Mutating a nanobody against a DUF7832 domain-containing protein

The starting design was a 113-residue nanobody (VHH) set against an acidic, helical face of a DUF7832 domain-containing protein from Planctomycetes bacterium SV_7m_r. All structures and outcomes here are model predictions, untested by experiment.

Target sequence: MSDVQVYDKAKWHFEGRFPKGLPKSCAFTHGGFLVAWLLRRQFISERCIRDHSDAFDAFNDGKKSAGELYQSLDGVLESEMLTDHARRFASDYIEESYLEDYEMLFEDMFPKVYDVPDNAEHLEMACEMLDTIYSEWLEEDGG

Starting nanobody: QVQLVESGGGLVQPGRSLRLSCAASGYRFLTFYMAWYRQAPGKQRELVASIIILGRTKYADSVKGRFTISRDNGKNTVYLQMNSLKPEDTAVYYCNVRKKDYWGQGTQVTVSS

Predicted structure:
């Protein structure tokens, strides 16, 4: 019945037009920030939390960065990782718009999108962006 | 279908001010990136100012300190406050959303004695 929708794969990035000389870990930051935000909002499915509990616990304890969390998830974000509610938001926004918005958020700060540091400061910027978009989505389409 | 309606242009003397408005509709999440461009006769369209969802702004060097971009909270409307206008600011002004290739008719600003 349910079809799996894939919203991101780090592989699409490090096997695509990826800057020569950058570590492959740099392809995980954008997705890691998104997963961390989804976790914060309790939008990650109970099954996904259970299946990857060590990785999520390490992230919550500050032992893994958001990019490292996403690496522990094999760099894949797809619909079965999300709650039913979050799938609506993912389908309306994440699938088509998140990467563009992520790039625009950081374009004046770093030469390339893959140069965004995988740290708490930039995670919070991405989370603030996502909180604002989500709030607008609730008022118009999702609420 | 995206619709962009610019307004607020006119003929003004140098040193005066104008406030442009743009209403955008027909697409979701338009508020993330909103911008003003301008095009003078015989020139390419150039970015004047942009604002993103978290309020960070960017300005062309030629307008810094004179122009201010802003938007309504939670609405698909962007403004450009243009102070200390110069003849060099004469152009058709267009708004843009999400850096997409959608353009309205624009609004003419003419700064002349």
């Amino acid at each position: 019945m349910s079809d799996v929708q894939v919203y991101d794969k780090a592989k699409w990035h490090f096997e695509g037009r990826f800057p020569k000389g950058l570590p492959k870990s740099c392809a995980f930051t954008h997705g890691g920030f998104l997963v961390a935000w989804l976790l914060r909002r309790q939008f990650i499915s109970e099954r996904c939390i259970r299946d990857h509990s060590d990785a999520f616990d390490a992230f919550n304890d500050g032992k893994k960065s958001a990019g490292e969390l996403y690496q522990s998830l094999d760099g894949v974000l797809e619909s079965e990782m999300l709650t039913d509610h979050a799938r609506r938001f993912a389908s309306d926004y994440i699938e088509e718009s998140y990467l563009e918005d992520y790039e625009m958020l950081f374009e004046d700060m770093f030469p390339k999108v893959y140069d965004v540091p995988d740290n708490a400061e930039h995670l919070e910027m991405a989370c603030e962006m996502l909180d604002t978009i989500y709030s607008e989505w609730l008022e118009e389409d999702g609420g | 279908q995206v619709q962009l309606v610019e307004s607020g242009g006119g003929l003004v003397q140098p040193g005066r001010s104008l406030r442009l408005s743009c209403a955008a509709s027909g697409y979701r999440f338009l508020t993330f990136y909103m911008a003003w461009y301008r095009q003078a006769p015989g020139k390419q369209r150039e970015l004047v100012a942009s604002i993103i969802i978290l309020g960070r702004t960017k300005y062309a060097d030629s307008v810094k300190g004179r122009f201010t971009i802003s938007r309504d909270n939670g609405k698909n409307t962007v403004y450009l406050q243009m102070n200390s206008l110069k003849p060099e600011d004469t152009a058709v002004y267009y708004c843009n959303v999400r850096k997409k290739d959608y353009w309205g008719q624009g609004t003419q600003v003419t700064v002349s004695s």

Numbering runs sequentially along each chain, not by an antibody scheme. The binder's CDR1 laid Phe29 and Phe32 against partly hydrophobic patches, and CDR2 added Ile53 and Leu54 nearby. Its Arg28, Lys58, Arg98, Lys99 and Lys100 formed salt bridges with the target's acidic side chains. Each variant carried two binder mutations and was compared with the baseline, the best design up to that point.

1. F29Y and F32L altered both CDR1 phenylalanines. Phe29 had packed against the target's Asp92, Tyr93 and Trp137, and Phe32 against its Asp101, Met104, Leu105 and Met129. The pair was predicted to be highly detrimental to binding. No reliable pose emerged, so any cost of the added hydroxyl could not be separated from that of the lost ring.

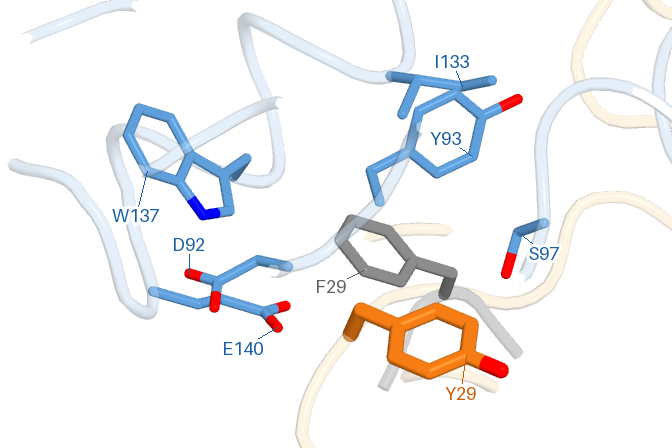
F29Y laid onto the baseline pose near target Asp92, Tyr93 and Trp137, with the old side chain gray, the new one orange and target residues blue. Throughout, dashed lines are the polar contacts of just the one model drawn; the description keeps to bonds found in a majority of the models.

2. F29W enlarged the ring beside target Tyr93 and Trp137, and I52Y replaced a CDR2 residue that only grazed target Met104 and Leu105. Together they weakened predicted binding. The model could not place the variant with confidence; either larger side chain may have crowded the interface.

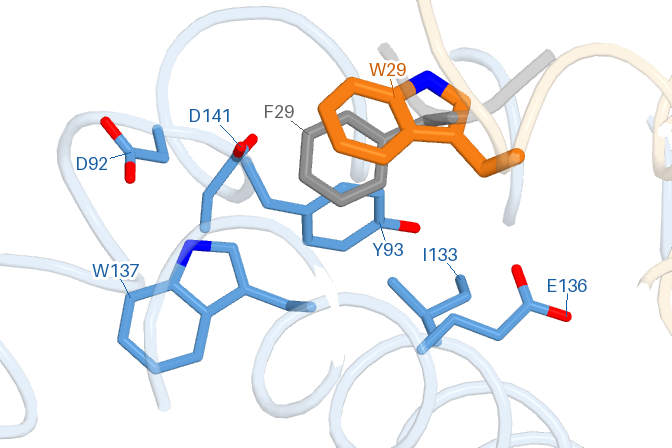
F29W laid onto the baseline pose near target Asp92, Tyr93 and Trp137.

3. R28K changed the arginine that bridged to target Asp92 and Asp141, while F29L removed the ring next to it. This variant was the weaker predicted binder, and its pose was uncertain. Lysine kept the positive charge, so the lost aromatic surface was a plausible cause.

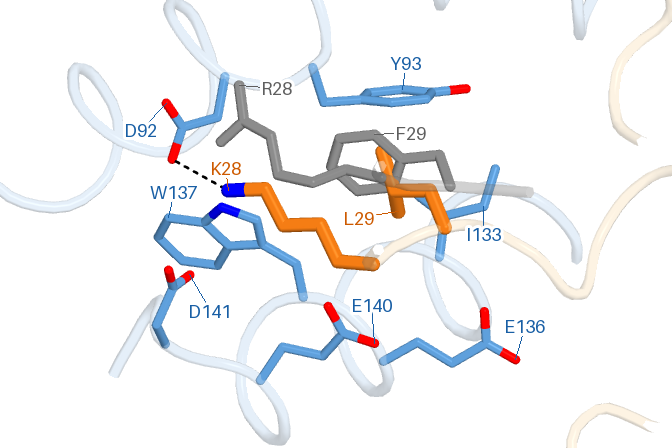
R28K and F29L near target Asp92, Tyr93, Trp137 and Asp141.

4. Y27F changed a residue with no stable target contact, and F32D replaced the ring lying on target Met104, Leu105 and Met129. Judged against the baseline, they diminished predicted binding. No dependable pose was found. An aspartate would probably be unwelcome among nonpolar side chains and beside the target's own Asp101.

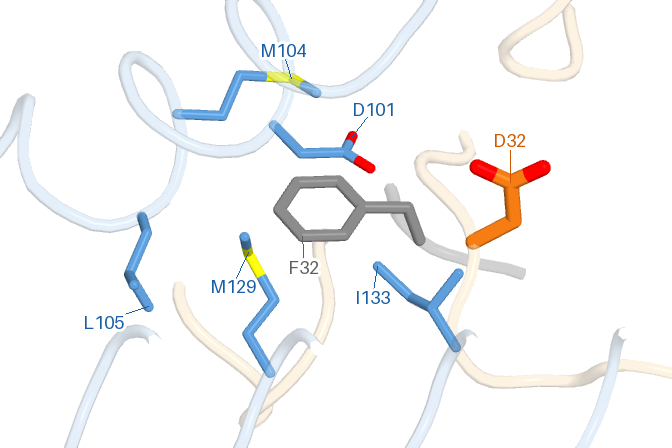
F32D near target Asp101, Met104, Leu105 and Met129.

5. Y27L and F32L put leucines at the same two positions, one off the interface and one on the methionine patch. The variant was predicted to bind more loosely. Leu27 made no lasting contact, while Leu32 still touched target Asp101, Met104 and Met129 but not Leu105. Leucine may have covered the patch less fully than a flat ring.

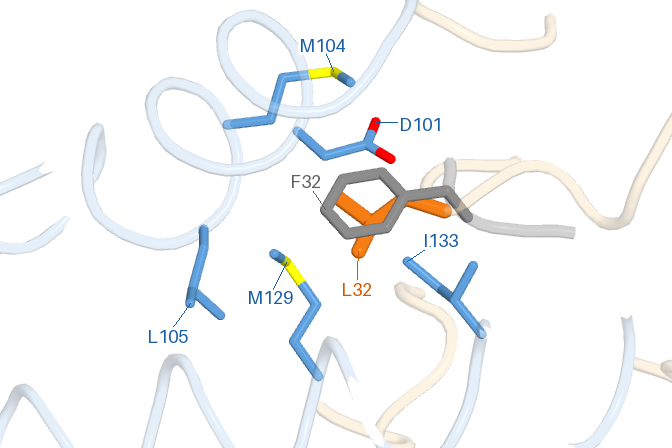
F32L near target Asp101, Met104, Leu105 and Met129.

6. Y27M again changed the non-contacting tyrosine, and I52F replaced the isoleucine that brushed target Met104 and Leu105. The computed verdict was strongly unfavorable, with no trustworthy pose. Branched Ile52 may have supported the shape of CDR2 despite touching the target so little.

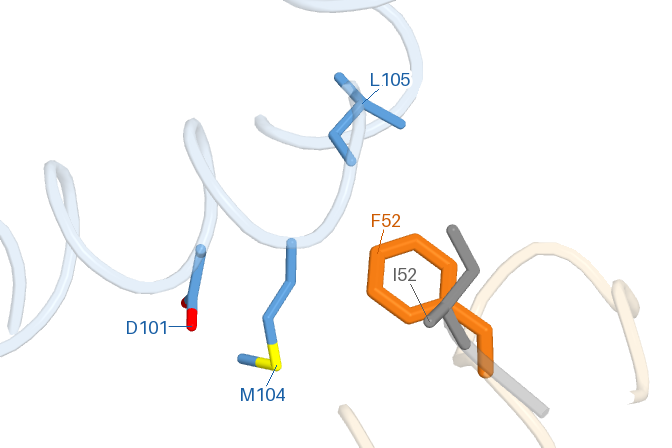
I52F near target Asp101, Met104 and Leu105.

7. I52M changed that lightly touching isoleucine again, and K100E reversed the CDR3 charge paired with target Glu100. These mutations were predicted to be very harmful to binding. The pose was unresolved. Repulsion between two glutamates was a likely contributor, although every variant that replaced Ile52 fared worse.

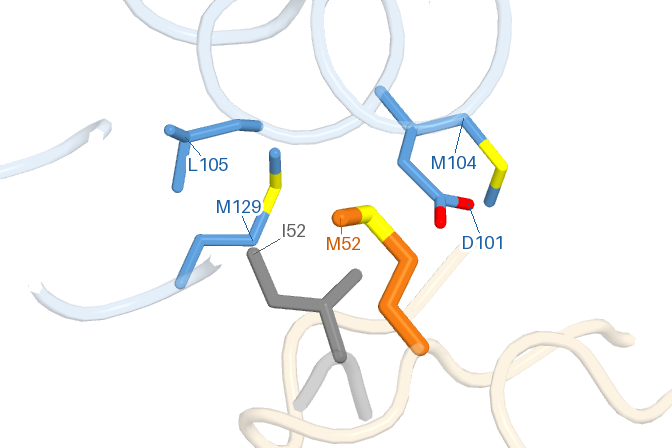
I52M near target Asp101, Met104, Leu105 and Met129.

8. Y33P replaced a tyrosine resting on target Met104, and R56I removed an arginine hydrogen-bonded to the backbone of target Leu105. Predicted binding weakened sharply, and no convincing pose remained. Proline lacks a backbone NH and restricts the chain, so it may have distorted the end of CDR1 besides removing a ring.

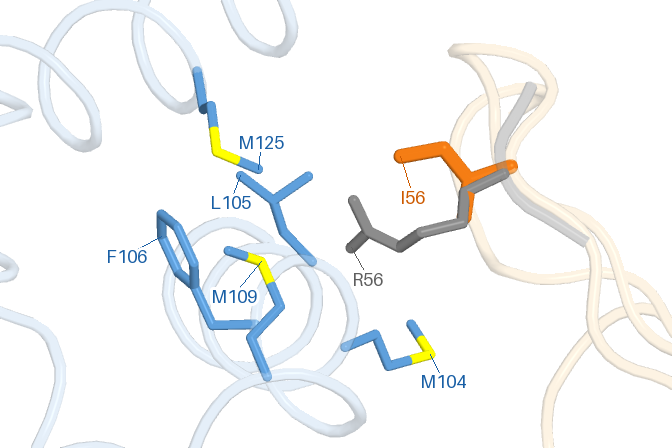
R56I laid onto the baseline pose near target Met104, Leu105 and Phe106.

9. R28K revisited the arginine bridging to target Asp92 and Asp141, now with R56N at the arginine bonded to target Leu105. This variant was the stronger predicted binder and became the baseline, carrying both mutations forward. Lys28 kept both salt bridges and packed against Asp141 instead of Asp92, while Asn56 had no regular contact. These contacts did not explain the gain, but they suggested that the backbone hydrogen bond was dispensable.

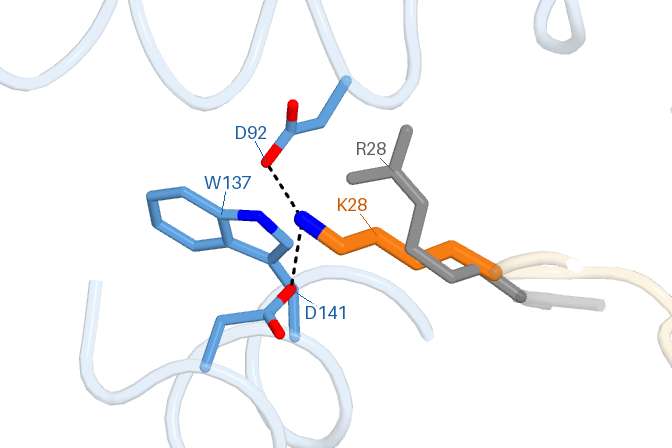
R28K near target Asp92, Trp137 and Asp141.

10. F32W enlarged the ring that now touched target Asp101, Met104, Met129 and Ile133, and K58E reversed a lysine paired with target Glu107 and Asp108. They greatly diminished predicted binding, leaving the pose in doubt. Glu58 would have faced two like charges, and tryptophan may have been too bulky.

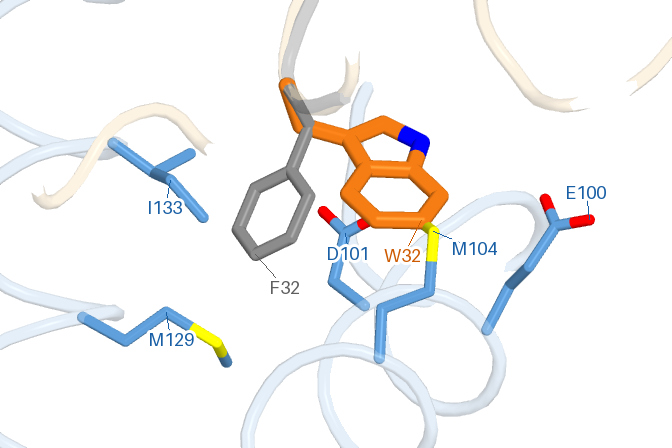
F32W laid onto the baseline pose near target Asp101, Met104, Met129 and Ile133.

11. F32Y added a hydroxyl to the ring on the methionine patch, and L54R replaced a leucine lying against target Glu128, Met129 and Thr132. The variant was predicted to bind about as well as the baseline, which was retained. Its pose, however, was different. Tyr32 packed against target Glu136, Trp137, Glu140 and Asp141, hydrogen-bonding to Asp141 and the Glu136 backbone. Arg54 met target Asp92, bridged to Glu96 and bonded to the Ser91 backbone. The more polar residues apparently found new partners, so this said little about their fit in the original sites.

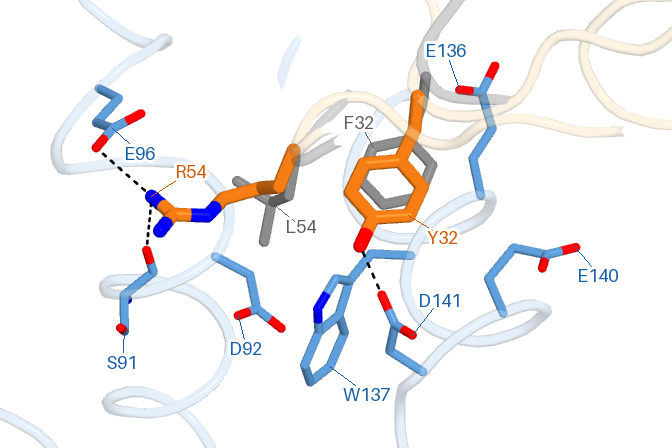
F32Y and L54R, with the old binder laid onto the new pose, near target Asp92, Glu96, Glu136 and Asp141.

12. K28Y replaced the lysine bridging to target Asp92 and Asp141, and K58E again reversed the one facing target Glu107 and Asp108. The modelled effect on binding was very unfavorable, and no pose was credible. Losing two positive charges and adding a negative one probably suited this acidic surface poorly.

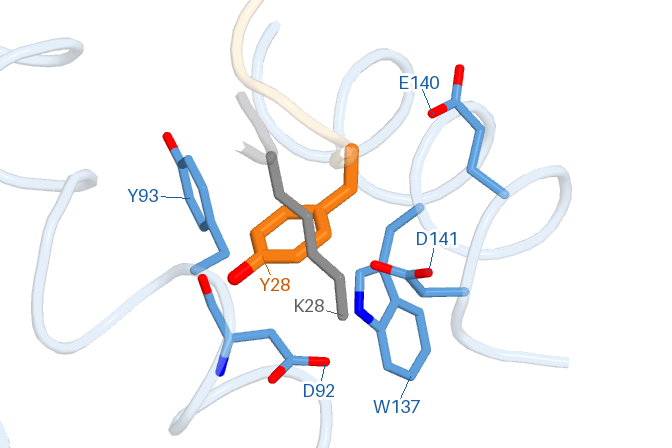
K28Y near target Asp92, Trp137 and Asp141.

13. T31V changed a CDR1 threonine with no persistent target contact, and I53V shortened the isoleucine packed against target Thr132. The pair was predicted to be highly beneficial, and both mutations joined the baseline. Val31 still made no steady contact, and Val53 only skimmed target Met129, Thr132 and Ile133. Elsewhere, binder Phe29 traded target Asp92 and Ile133 for Glu96 and Ser97, binder Leu30 reached Glu136, and binder Lys28 lost its Asp92 salt bridge. The gain may have come from CDR1 settling differently, though neither valine could be credited alone.

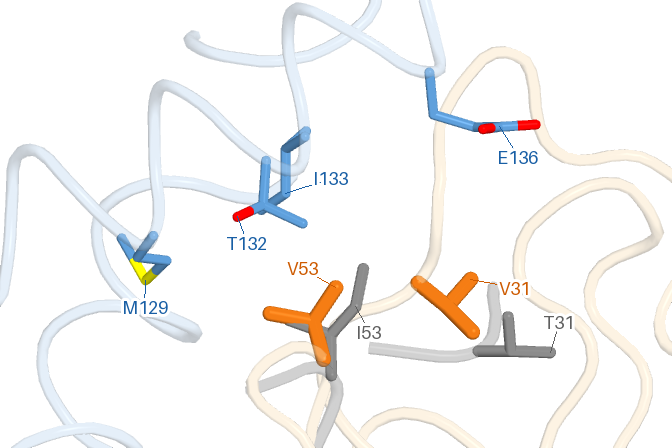
I53V and T31V near target Met129, Thr132, Ile133 and Glu136.

14. F29I removed the ring now lying on target Tyr93, Glu96 and Ser97, and L54Y enlarged the leucine touching target Glu128. They severely weakened predicted binding. Without a reliable pose the cause was unclear, but isoleucine may have been a poor substitute for a ring beside Tyr93.

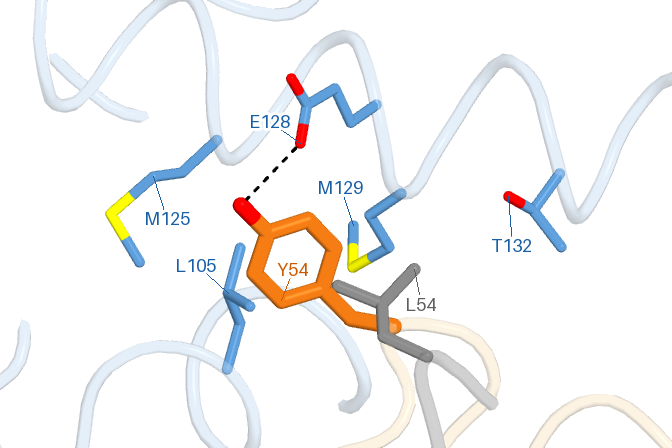
L54Y near target Leu105, Glu128, Met129 and Thr132.

15. K28R restored arginine where lysine rested against target Asp92, and F29S stripped away the ring on target Tyr93, Glu96 and Ser97. This variant was by far the weaker predicted binder. Arg28 bridged to Asp92 and bonded to the target's Ser91 backbone, but Ser29 touched only Tyr93. Binder Lys58 gained a salt bridge to target Glu107, while binder Arg98 and Lys100 lost theirs to Glu96 and Glu100. The new polar contacts apparently could not offset the missing ring and the loosened CDR3.

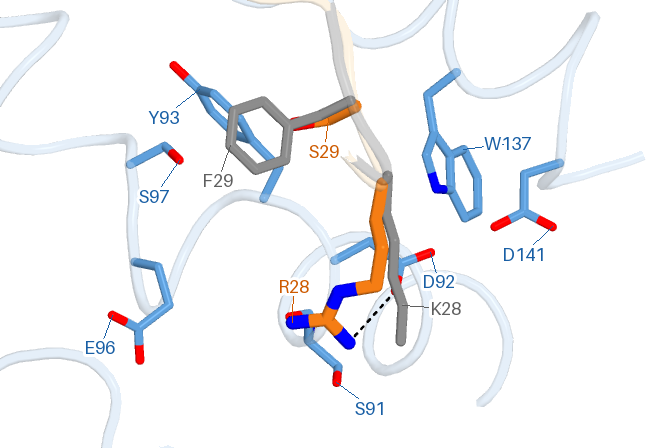
F29S and K28R near target Ser91, Asp92, Tyr93, Glu96 and Ser97.

16. K28R, at the lysine beside target Asp92, was next paired with L30S, at a leucine packed against target Ile133 and Glu136. Predicted binding was diminished relative to the baseline. Arg28 again bridged to Asp92, but Ser30 reached only Glu136, and binder Phe29 and Arg98 both lost contact with target Glu96. Uncovering hydrophobic Ile133 was a plausible cost.

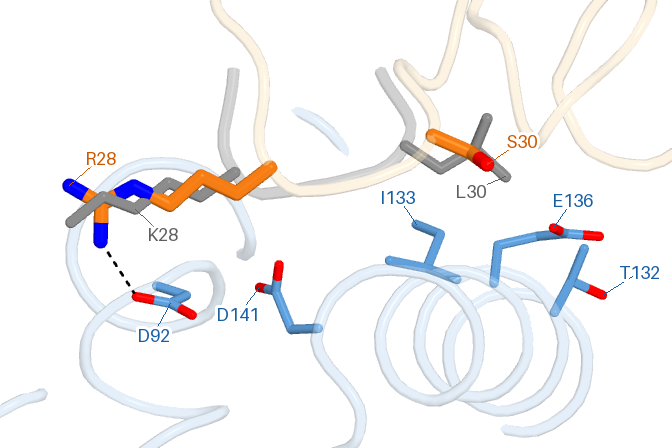
K28R and L30S near target Asp92, Ile133 and Glu136.

17. L30V shortened the leucine on target Ile133 and Glu136, and L54I reshaped the one on target Glu128. The variant was expected to bind less tightly. Val30 kept both partners, Ile54 added target Met129, and binder Val53 packed against Ile133. However, binder Lys28 left target Asp92, and binder Phe29 moved onto it from Glu96 and Ser97. Branching close to the backbone may have nudged CDR1 out of its preferred position.

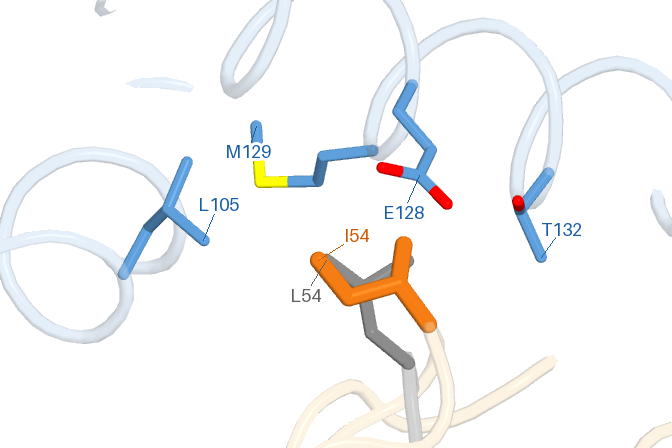
L54I near target Leu105, Glu128, Met129 and Thr132.

The best design overall was variant 13, carrying R28K, T31V, I53V and R56N. It was predicted to bind far better than the starting design, and its interface was modelled with confidence.

Final nanobody: QVQLVESGGGLVQPGRSLRLSCAASGYKFLVFYMAWYRQAPGKQRELVASIIVLGNTKYADSVKGRFTISRDNGKNTVYLQMNSLKPEDTAVYYCNVRKKDYWGQGTQVTVSS

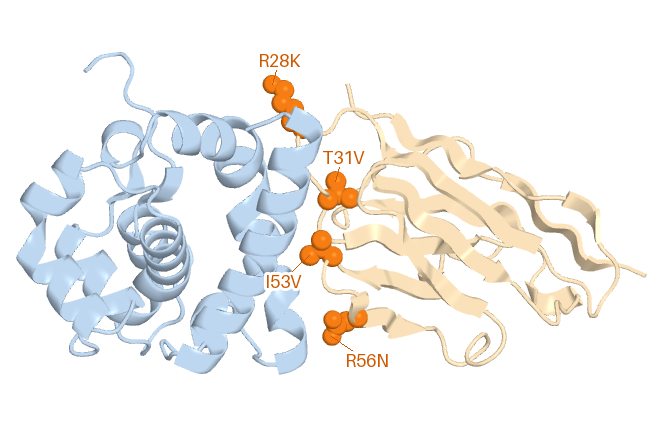
The final complex, with the target pale blue, the binder pale orange and side chains differing from the start shown as orange spheres.

For this target, the predictions favor a hydrophobic core surrounded by positive charge, although paired mutations leave each position's share uncertain. The core is binder Phe29 against target Tyr93, Glu96 and Ser97, and binder Phe32 on target Met104, Leu105 and Met129. Supporting it are binder Tyr33 on Met104, Leu30 on Ile133 and Glu136, and Leu54 on Glu128. Around the edge, binder Lys58 pairs with target Asp108, Arg98 with Glu96 and Glu100, Lys99 with Glu107, and Lys100 with Glu100. The favored combination also has lysine at binder position 28, valines at 31 and 53, and asparagine at 56.

The predictions argue against acidic residues at binder positions 32, 58 and 100, proline at 33, a shorter side chain at 30, and replacing Phe29 or Ile52. Neither a larger side chain nor an extra salt bridge reliably improved modelled binding, so the fit of the whole loop appears to matter more than any added contact.